# Mutating a minibinder against DNA polymerase III subunit beta

The target is DNA polymerase III subunit beta, or possibly one domain of it.

Target sequence: MPPLTTDLLDQITQRLVTALQPEQIILFGSYAYGEPTADSDIDLLVIVSQSDEPRYRRARVAYKALRGLGIPKDILVMTREEVERKKNVVSSLVCQAIRQGKVLYG

Its site includes a helix bearing arginines and tyrosines, the loop and strand that follow, and a nearby patch of serines and leucine. A 73-residue minibinder meets this surface mainly with two helices.

Starting binder sequence: SDDDDDVRRLLRKFIILIRQAIKTDDNKEEILEKIDVLFYLAKEFVYDEDIDSDVIAAFKDVRRRVRKFKRNQ

Predicted starting complex, target first:
Amino acid sequence: MPPLTTDLLDQITQRLVTALQPEQIILFGSYAYGEPTADSDIDLLVIVSQSDEPRYRRARVAYKALRGLGIPKDILVMTREEVERKKNVVSSLVCQAIRQGKVLYG
Amino acid sequence: SDDDDDVRRLLRKFIILIRQAIKTDDNKEEILEKIDVLFYLAKEFVYDEDIDSDVIAAFKDVRRRVRKFKRNQ
Repeated sequence: MPPLTTDLLDQITQRLVTALQPEQIILFGSYAYGEPTADSDIDLLVIVSQSDEPRYRRARVAYKALRGLGIPKDILVMTREEVERKKNVVSSLVCQAIRQGKVLYG
Repeated sequence: SDDDDDVRRLLRKFIILIRQAIKTDDNKEEILEKIDVLFYLAKEFVYDEDIDSDVIAAFKDVRRRVRKFKRNQ
């Protein structure tokens, strides 16, 4: 994996914005508030206003947008409504991402 | 290719998540939901993209494990 530089984060952000027109992109997990290892994924929460697709099809768009960067990635694409339902569930990944994540966009 | 690498990562994540779902009660439903999302995502890559035969074989192994896991739930 290349170093997670400001330039790489900007490239990730720009590609996801172009592909999904999201309201927000949040970096979470070990790269945001932990100690990443060589095996760690870059955890991204992408929040869109609405979608008629199931989450796995939204995620596929995001994975395709990041082709060629050579980064280990774990991408969730959720609607604002889905996020609102989960943000108060203390043990949820969404709650943790919102409380402790780094906002890359929005 | 990047698609092959993405599928391999998804398959490894599945194994980790199943182990977590067996061990935890607190967020088990969220883990199971993520397992479903990641499995269907990997399935779409395998059927819609040009994926190496070794990666397809690994996906079929994971598919068999998912079926066994669901039967035991």

Nothing here is measured: structures and binding effects alike are computational predictions. Each variant is made from, and compared with, the reference, meaning the best design so far.

## D2W

What does tryptophan do at binder position 2, early in the first helix? Predicted affinity is much lower. Asp2 lies against target Arg67 and hydrogen-bonds to the Gly68 backbone. The variant has no reliable pose, so poor accommodation of the ring is only an inference.

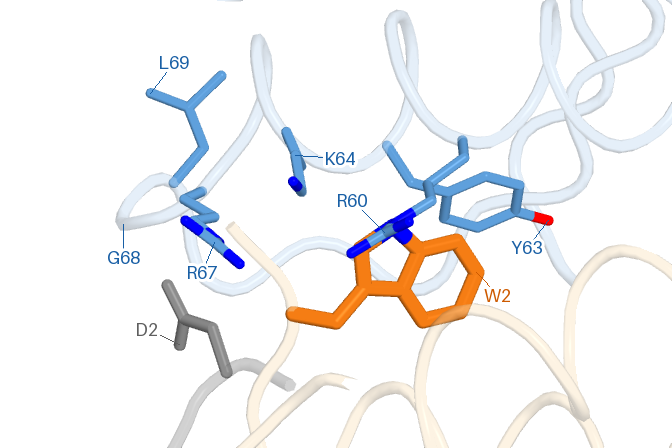
D2W overlaid on the reference pose near target Arg67 and Gly68, with the old side chain gray, the new one orange and target residues blue. These views use one predicted model apiece and draw its polar contacts as dashes; the text follows the consensus of the predictions, so the two can differ.

## E33W

And tryptophan at position 33, in the binder's second helix? It is predicted to be strongly deleterious. Glu33 forms salt bridges with target Arg55 and Lys86, which a neutral ring cannot keep, and the variant cannot be placed with confidence.

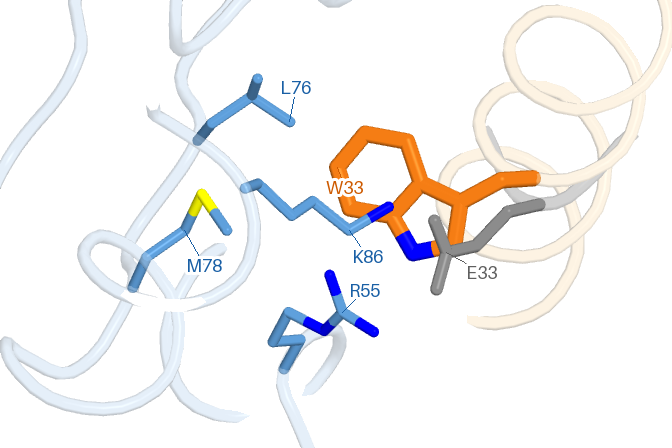
E33W beside target Arg55, Leu76 and Lys86.

## D6W

Can tryptophan replace Asp6 in the binder's first helix? Predicted affinity is far lower. Aspartate touches target Tyr63 and pairs with Lys73. Losing that charge pair may matter, though the new arrangement is uncertain.

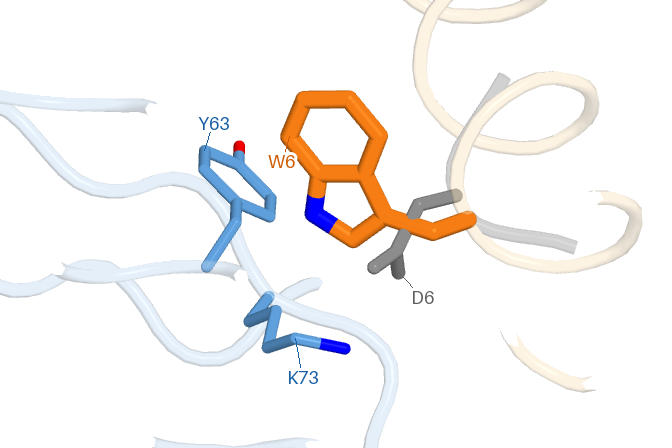
D6W overlaid on the reference pose near target Tyr63 and Lys73.

## D2E

What if binder Asp2 grows by one carbon, to glutamate? Predicted affinity is higher, and this becomes the reference. Glu2 keeps the contacts with target Arg67 and Gly68, adding a hydrogen bond to the Gly70 backbone and a salt bridge to Lys73. Longer reach plausibly explains the gain, although packing also shifts along the binder's second helix.

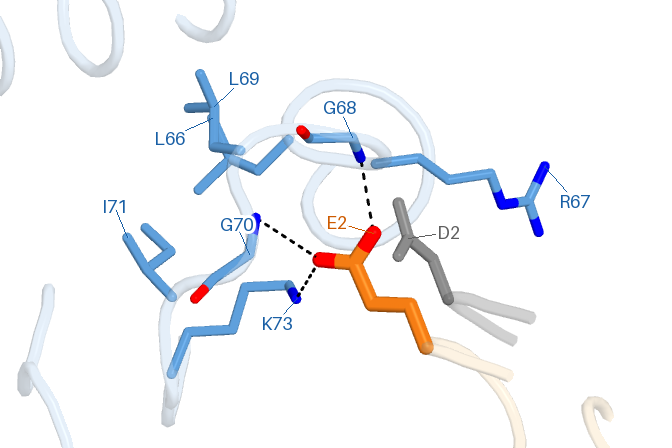
D2E among target Arg67, Gly68, Gly70 and Lys73.

## F14V

Does shrinking Phe14 to valine in the binder's first helix matter? The mutation is predicted to be beneficial and is carried forward. Neither side chain touches the target consistently, so the contacts do not explain why.

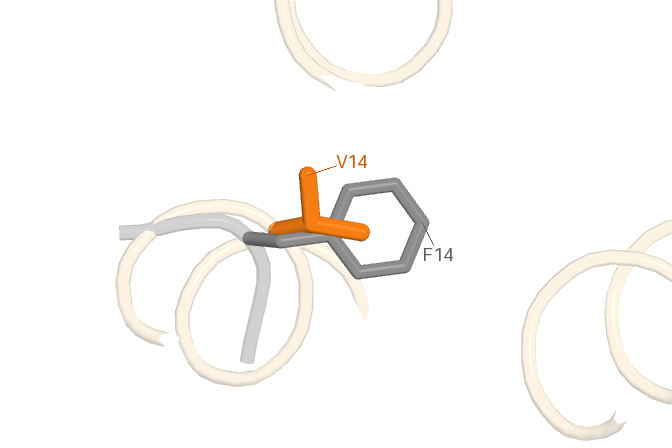
F14V, with no target residue close enough to draw.

## R9Y

How does tyrosine fare in place of the binder's first-helix Arg9? Predicted affinity is much lower. Arginine rests on target Pro72 and pairs with Asp41. Tyrosine lacks its charge and flexibility, a possible cause, but no dependable pose emerges.

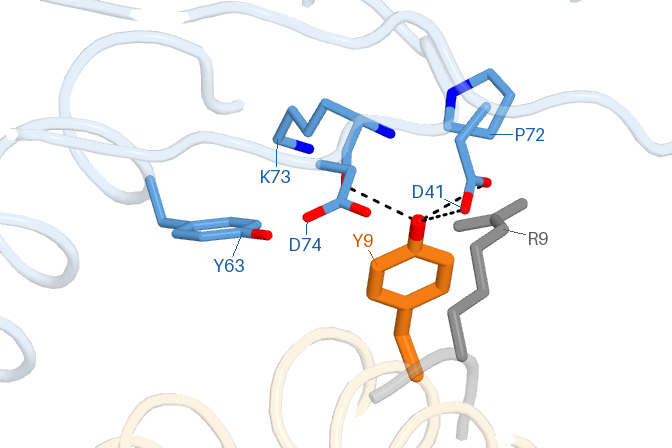
R9Y near target Asp41 and Pro72.

## K34L/E44A

What happens when the binder's second helix trades Lys34 for leucine and Glu44 for alanine? The pair is predicted to be strongly deleterious. Lys34 bridges to target Asp74 and touches Leu93, while Glu44 bridges to target Arg57 and Arg60 and touches Tyr56. Both charges disappear together and the pose is unresolved, so neither mutation can be singled out.

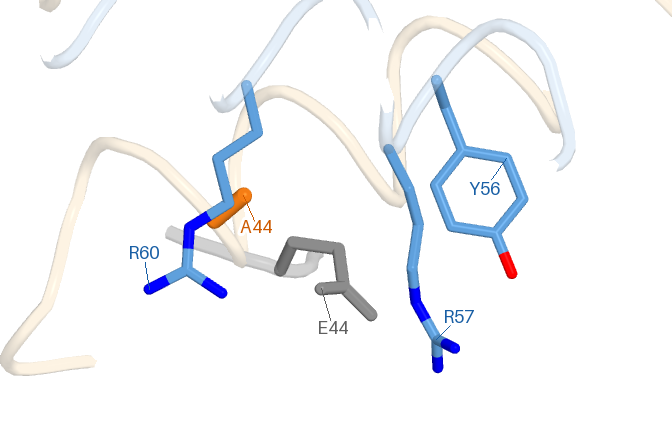
E44A overlaid on the reference pose near target Tyr56, Arg57 and Arg60.

## L41F

What about phenylalanine for Leu41, in the binder's second helix? Predicted affinity is far lower. Leucine nestles against target Ala59, Arg60 and Tyr63. A rigid ring may be too bulky there, though no trustworthy structure shows it.

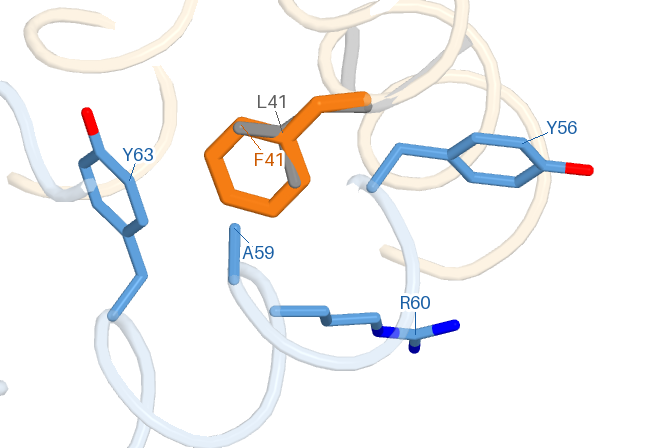
L41F beside target Ala59, Arg60 and Tyr63.

## E33W/L41F

How do these two aromatic mutations behave together? The combination is predicted to be strongly deleterious, as each is alone so far. It removes the bridges to target Arg55 and Lys86 along with the leucine facing Ala59, and yields no convincing pose.

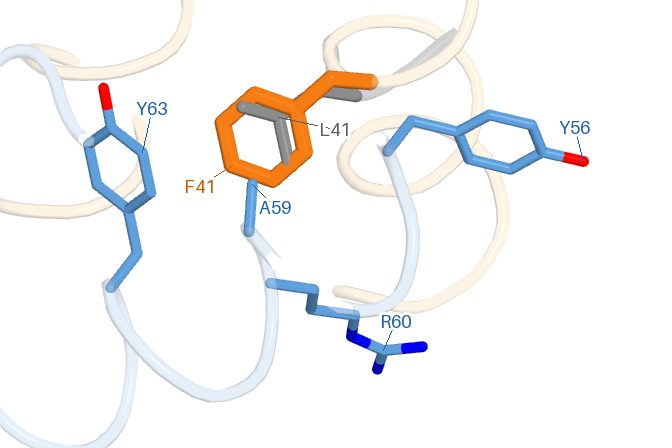
L41F in the double variant, near target Tyr56, Ala59 and Tyr63.

## L41P

Can proline stand in for binder Leu41? Predicted affinity is much lower, and the binder's placement is uncertain. Proline has less reach toward target Ala59 and Tyr63 and, lacking a backbone amide hydrogen, may distort the binder's helix.

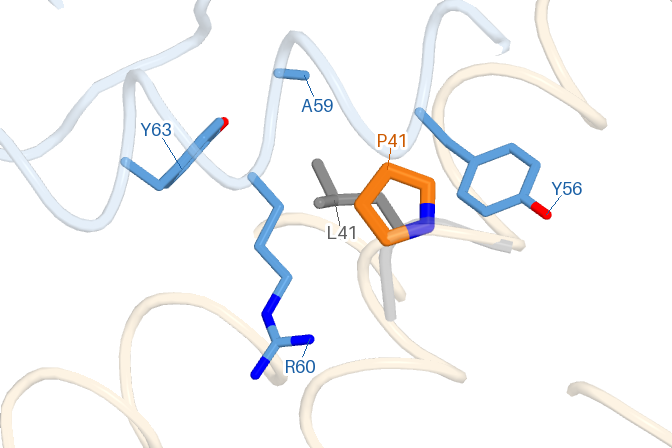
L41P overlaid on the reference pose near target Ala59, Arg60 and Tyr63.

## E2W

With glutamate now at binder position 2, what does tryptophan do there? Again it is predicted to be strongly deleterious, without a reliable pose. The ring presumably cannot replace the carboxylate's bonds to target Lys73 and the backbone of Gly68 and Gly70.

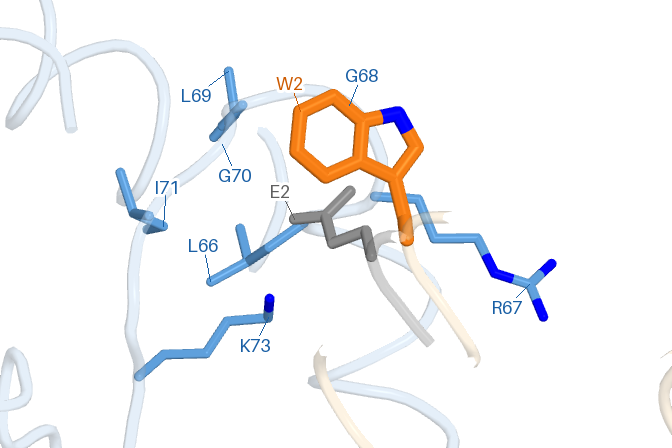
E2W near target Arg67, Gly68, Gly70 and Lys73.

## L41V

What does the smaller valine do at binder position 41? Predicted affinity is lower. Valine keeps target Tyr63 and picks up Tyr56 but loses Ala59 and Arg60, while binder Phe45 gains contact with that arginine. Taken with phenylalanine and proline, this suggests that leucine's particular length and shape suit the spot.

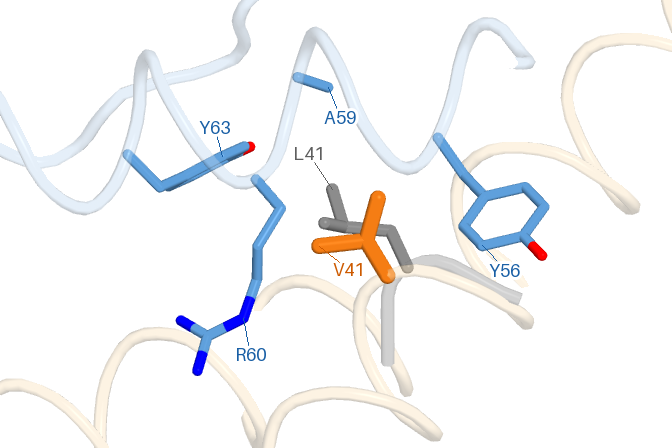
L41V among target Tyr56, Ala59, Arg60 and Tyr63.

## E49Y

What if Glu49, in a binder loop, becomes tyrosine? Predicted affinity is far lower. Glutamate forms salt bridges with target Arg60, Lys64 and Arg67, whereas tyrosine only leans on Arg67. This positive cluster appears to favor an opposite charge.

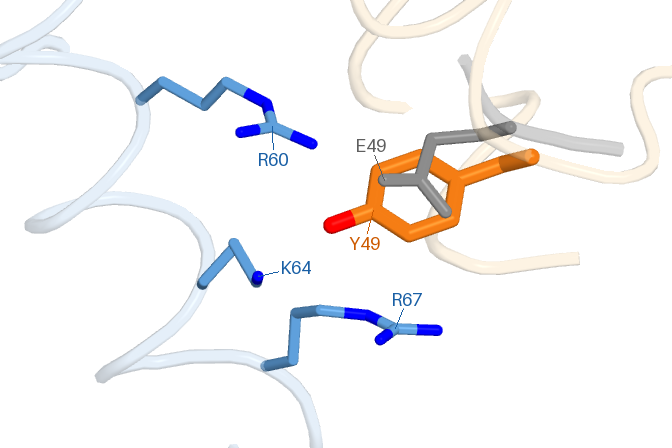
E49Y facing target Arg60, Lys64 and Arg67.

## D3V

And if Asp3, in the binder's first helix, becomes valine? Predicted affinity is much higher, giving a new reference. A salt bridge to target Arg67 gives way to packing against the same residue, and binder Phe45 gains contact with target Arg60. Arginine has a hydrocarbon stalk as well as a charged tip, and covering it may be worth more here than a charge pair that competes with water.

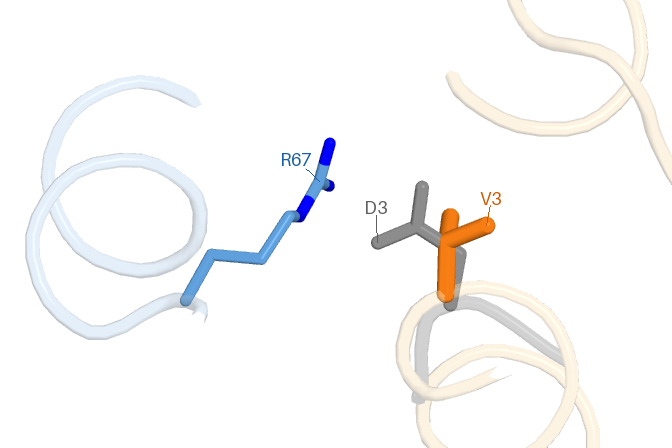
D3V beside target Arg67.

## R9F

How does phenylalanine do at binder position 9? It is predicted to be strongly deleterious. Arginine lies against target Pro72, but the ring merely grazes Asp41, and binder Glu44 stops packing against target Arg60. As with tyrosine, an aromatic side chain seems a poor substitute for a long, flexible cation.

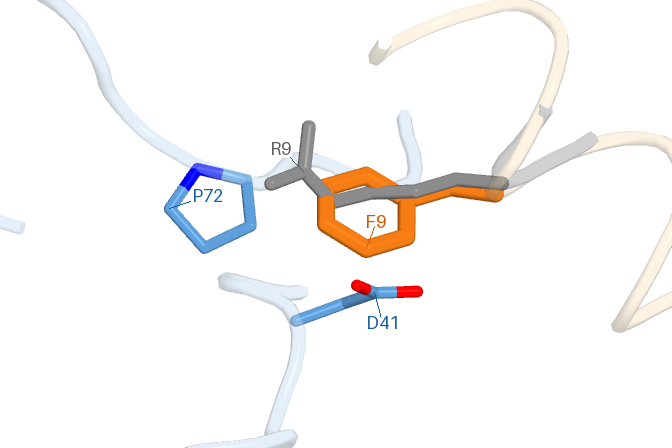
R9F near target Asp41 and Pro72.

## L38H/E44D

What follows from histidine at 38 and aspartate at 44, both in the binder's second helix? Predicted affinity is higher, and both are kept. Leu38 hardly reaches target Asp74, whereas His38 hydrogen-bonds to it; binder Lys13 loses its packing there and Lys34 its salt bridge. Asp44 retains Glu44's contacts with target Tyr56 and Arg57 and exchanges packing on Arg60 for a salt bridge. Either mutation, or both, could supply the gain.

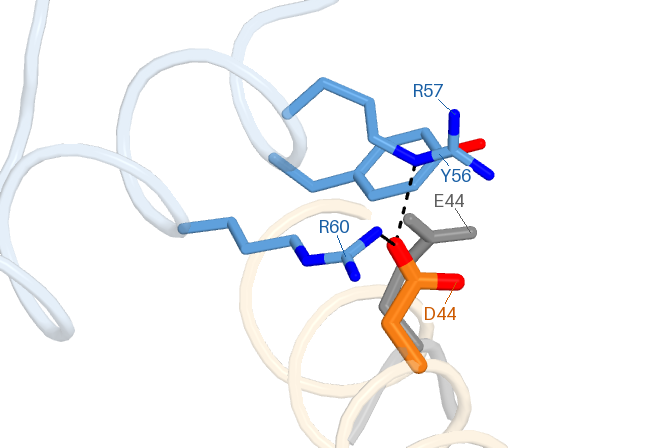
E44D in the double variant, near target Tyr56, Arg57 and Arg60.

## E33W

What does tryptophan at binder position 33 do in the present reference? It is now predicted to be beneficial, and it stays. The bridges to target Arg55 and Lys86 are replaced by packing against Arg55, Leu76 and Leu93, while binder Glu29 takes over the pairing with Lys86.

The ring plausibly covers nonpolar surface while a neighbor satisfies the charge. Yet the same mutation is predicted to be strongly deleterious in the starting design, so its value seems to depend on the intervening mutations. The contacts do not reveal which.

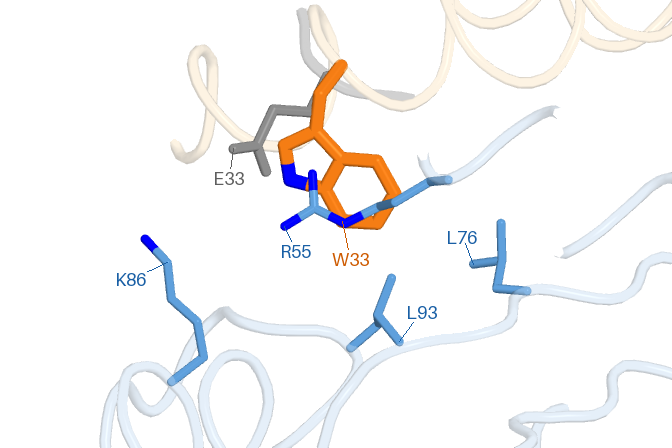
E33W among target Arg55, Leu76, Lys86 and Leu93.

## D2E/D3V/F14V/E33W/L38H/E44D

The best design overall carries these mutations, with a confidently modelled interface and much higher predicted affinity than the start.

Final binder sequence: SEVDDDVRRLLRKVIILIRQAIKTDDNKEEILWKIDVHFYLAKDFVYDEDIDSDVIAAFKDVRRRVRKFKRNQ

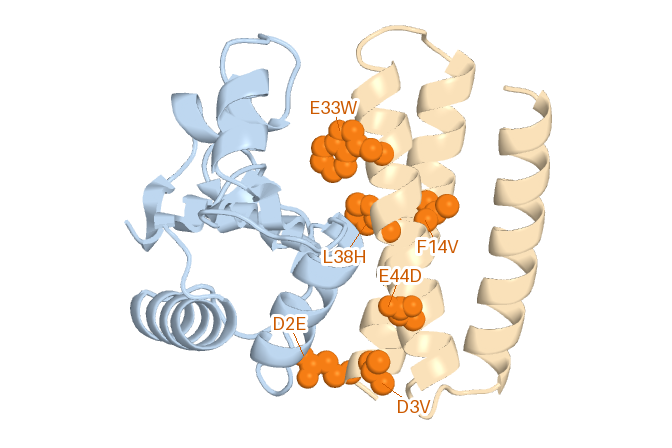
The final complex, with the target pale blue, the binder pale orange and side chains that differ from the start as orange spheres.

So what does this target want? The predictions favor acidic binder residues facing its positive charges: Glu2 and Asp6 at target Lys73, an acid at 44 by target Arg57 and Arg60, and Glu49 by target Lys64 and Arg67. They also favor fitted packing, with binder Val3 on target Arg67, binder Arg9 on target Pro72, and binder Leu41 against target Ala59, Arg60 and Tyr63. Within the binder, Val14 is favored for unclear reasons, polar His38 is supported only alongside Asp44, and Trp33 only in the later background.

The predictions argue against the aromatic replacements tried at binder positions 2, 6, 9 and 49, against phenylalanine, valine or proline at 41, and against removing the charges at 34 and 44 together.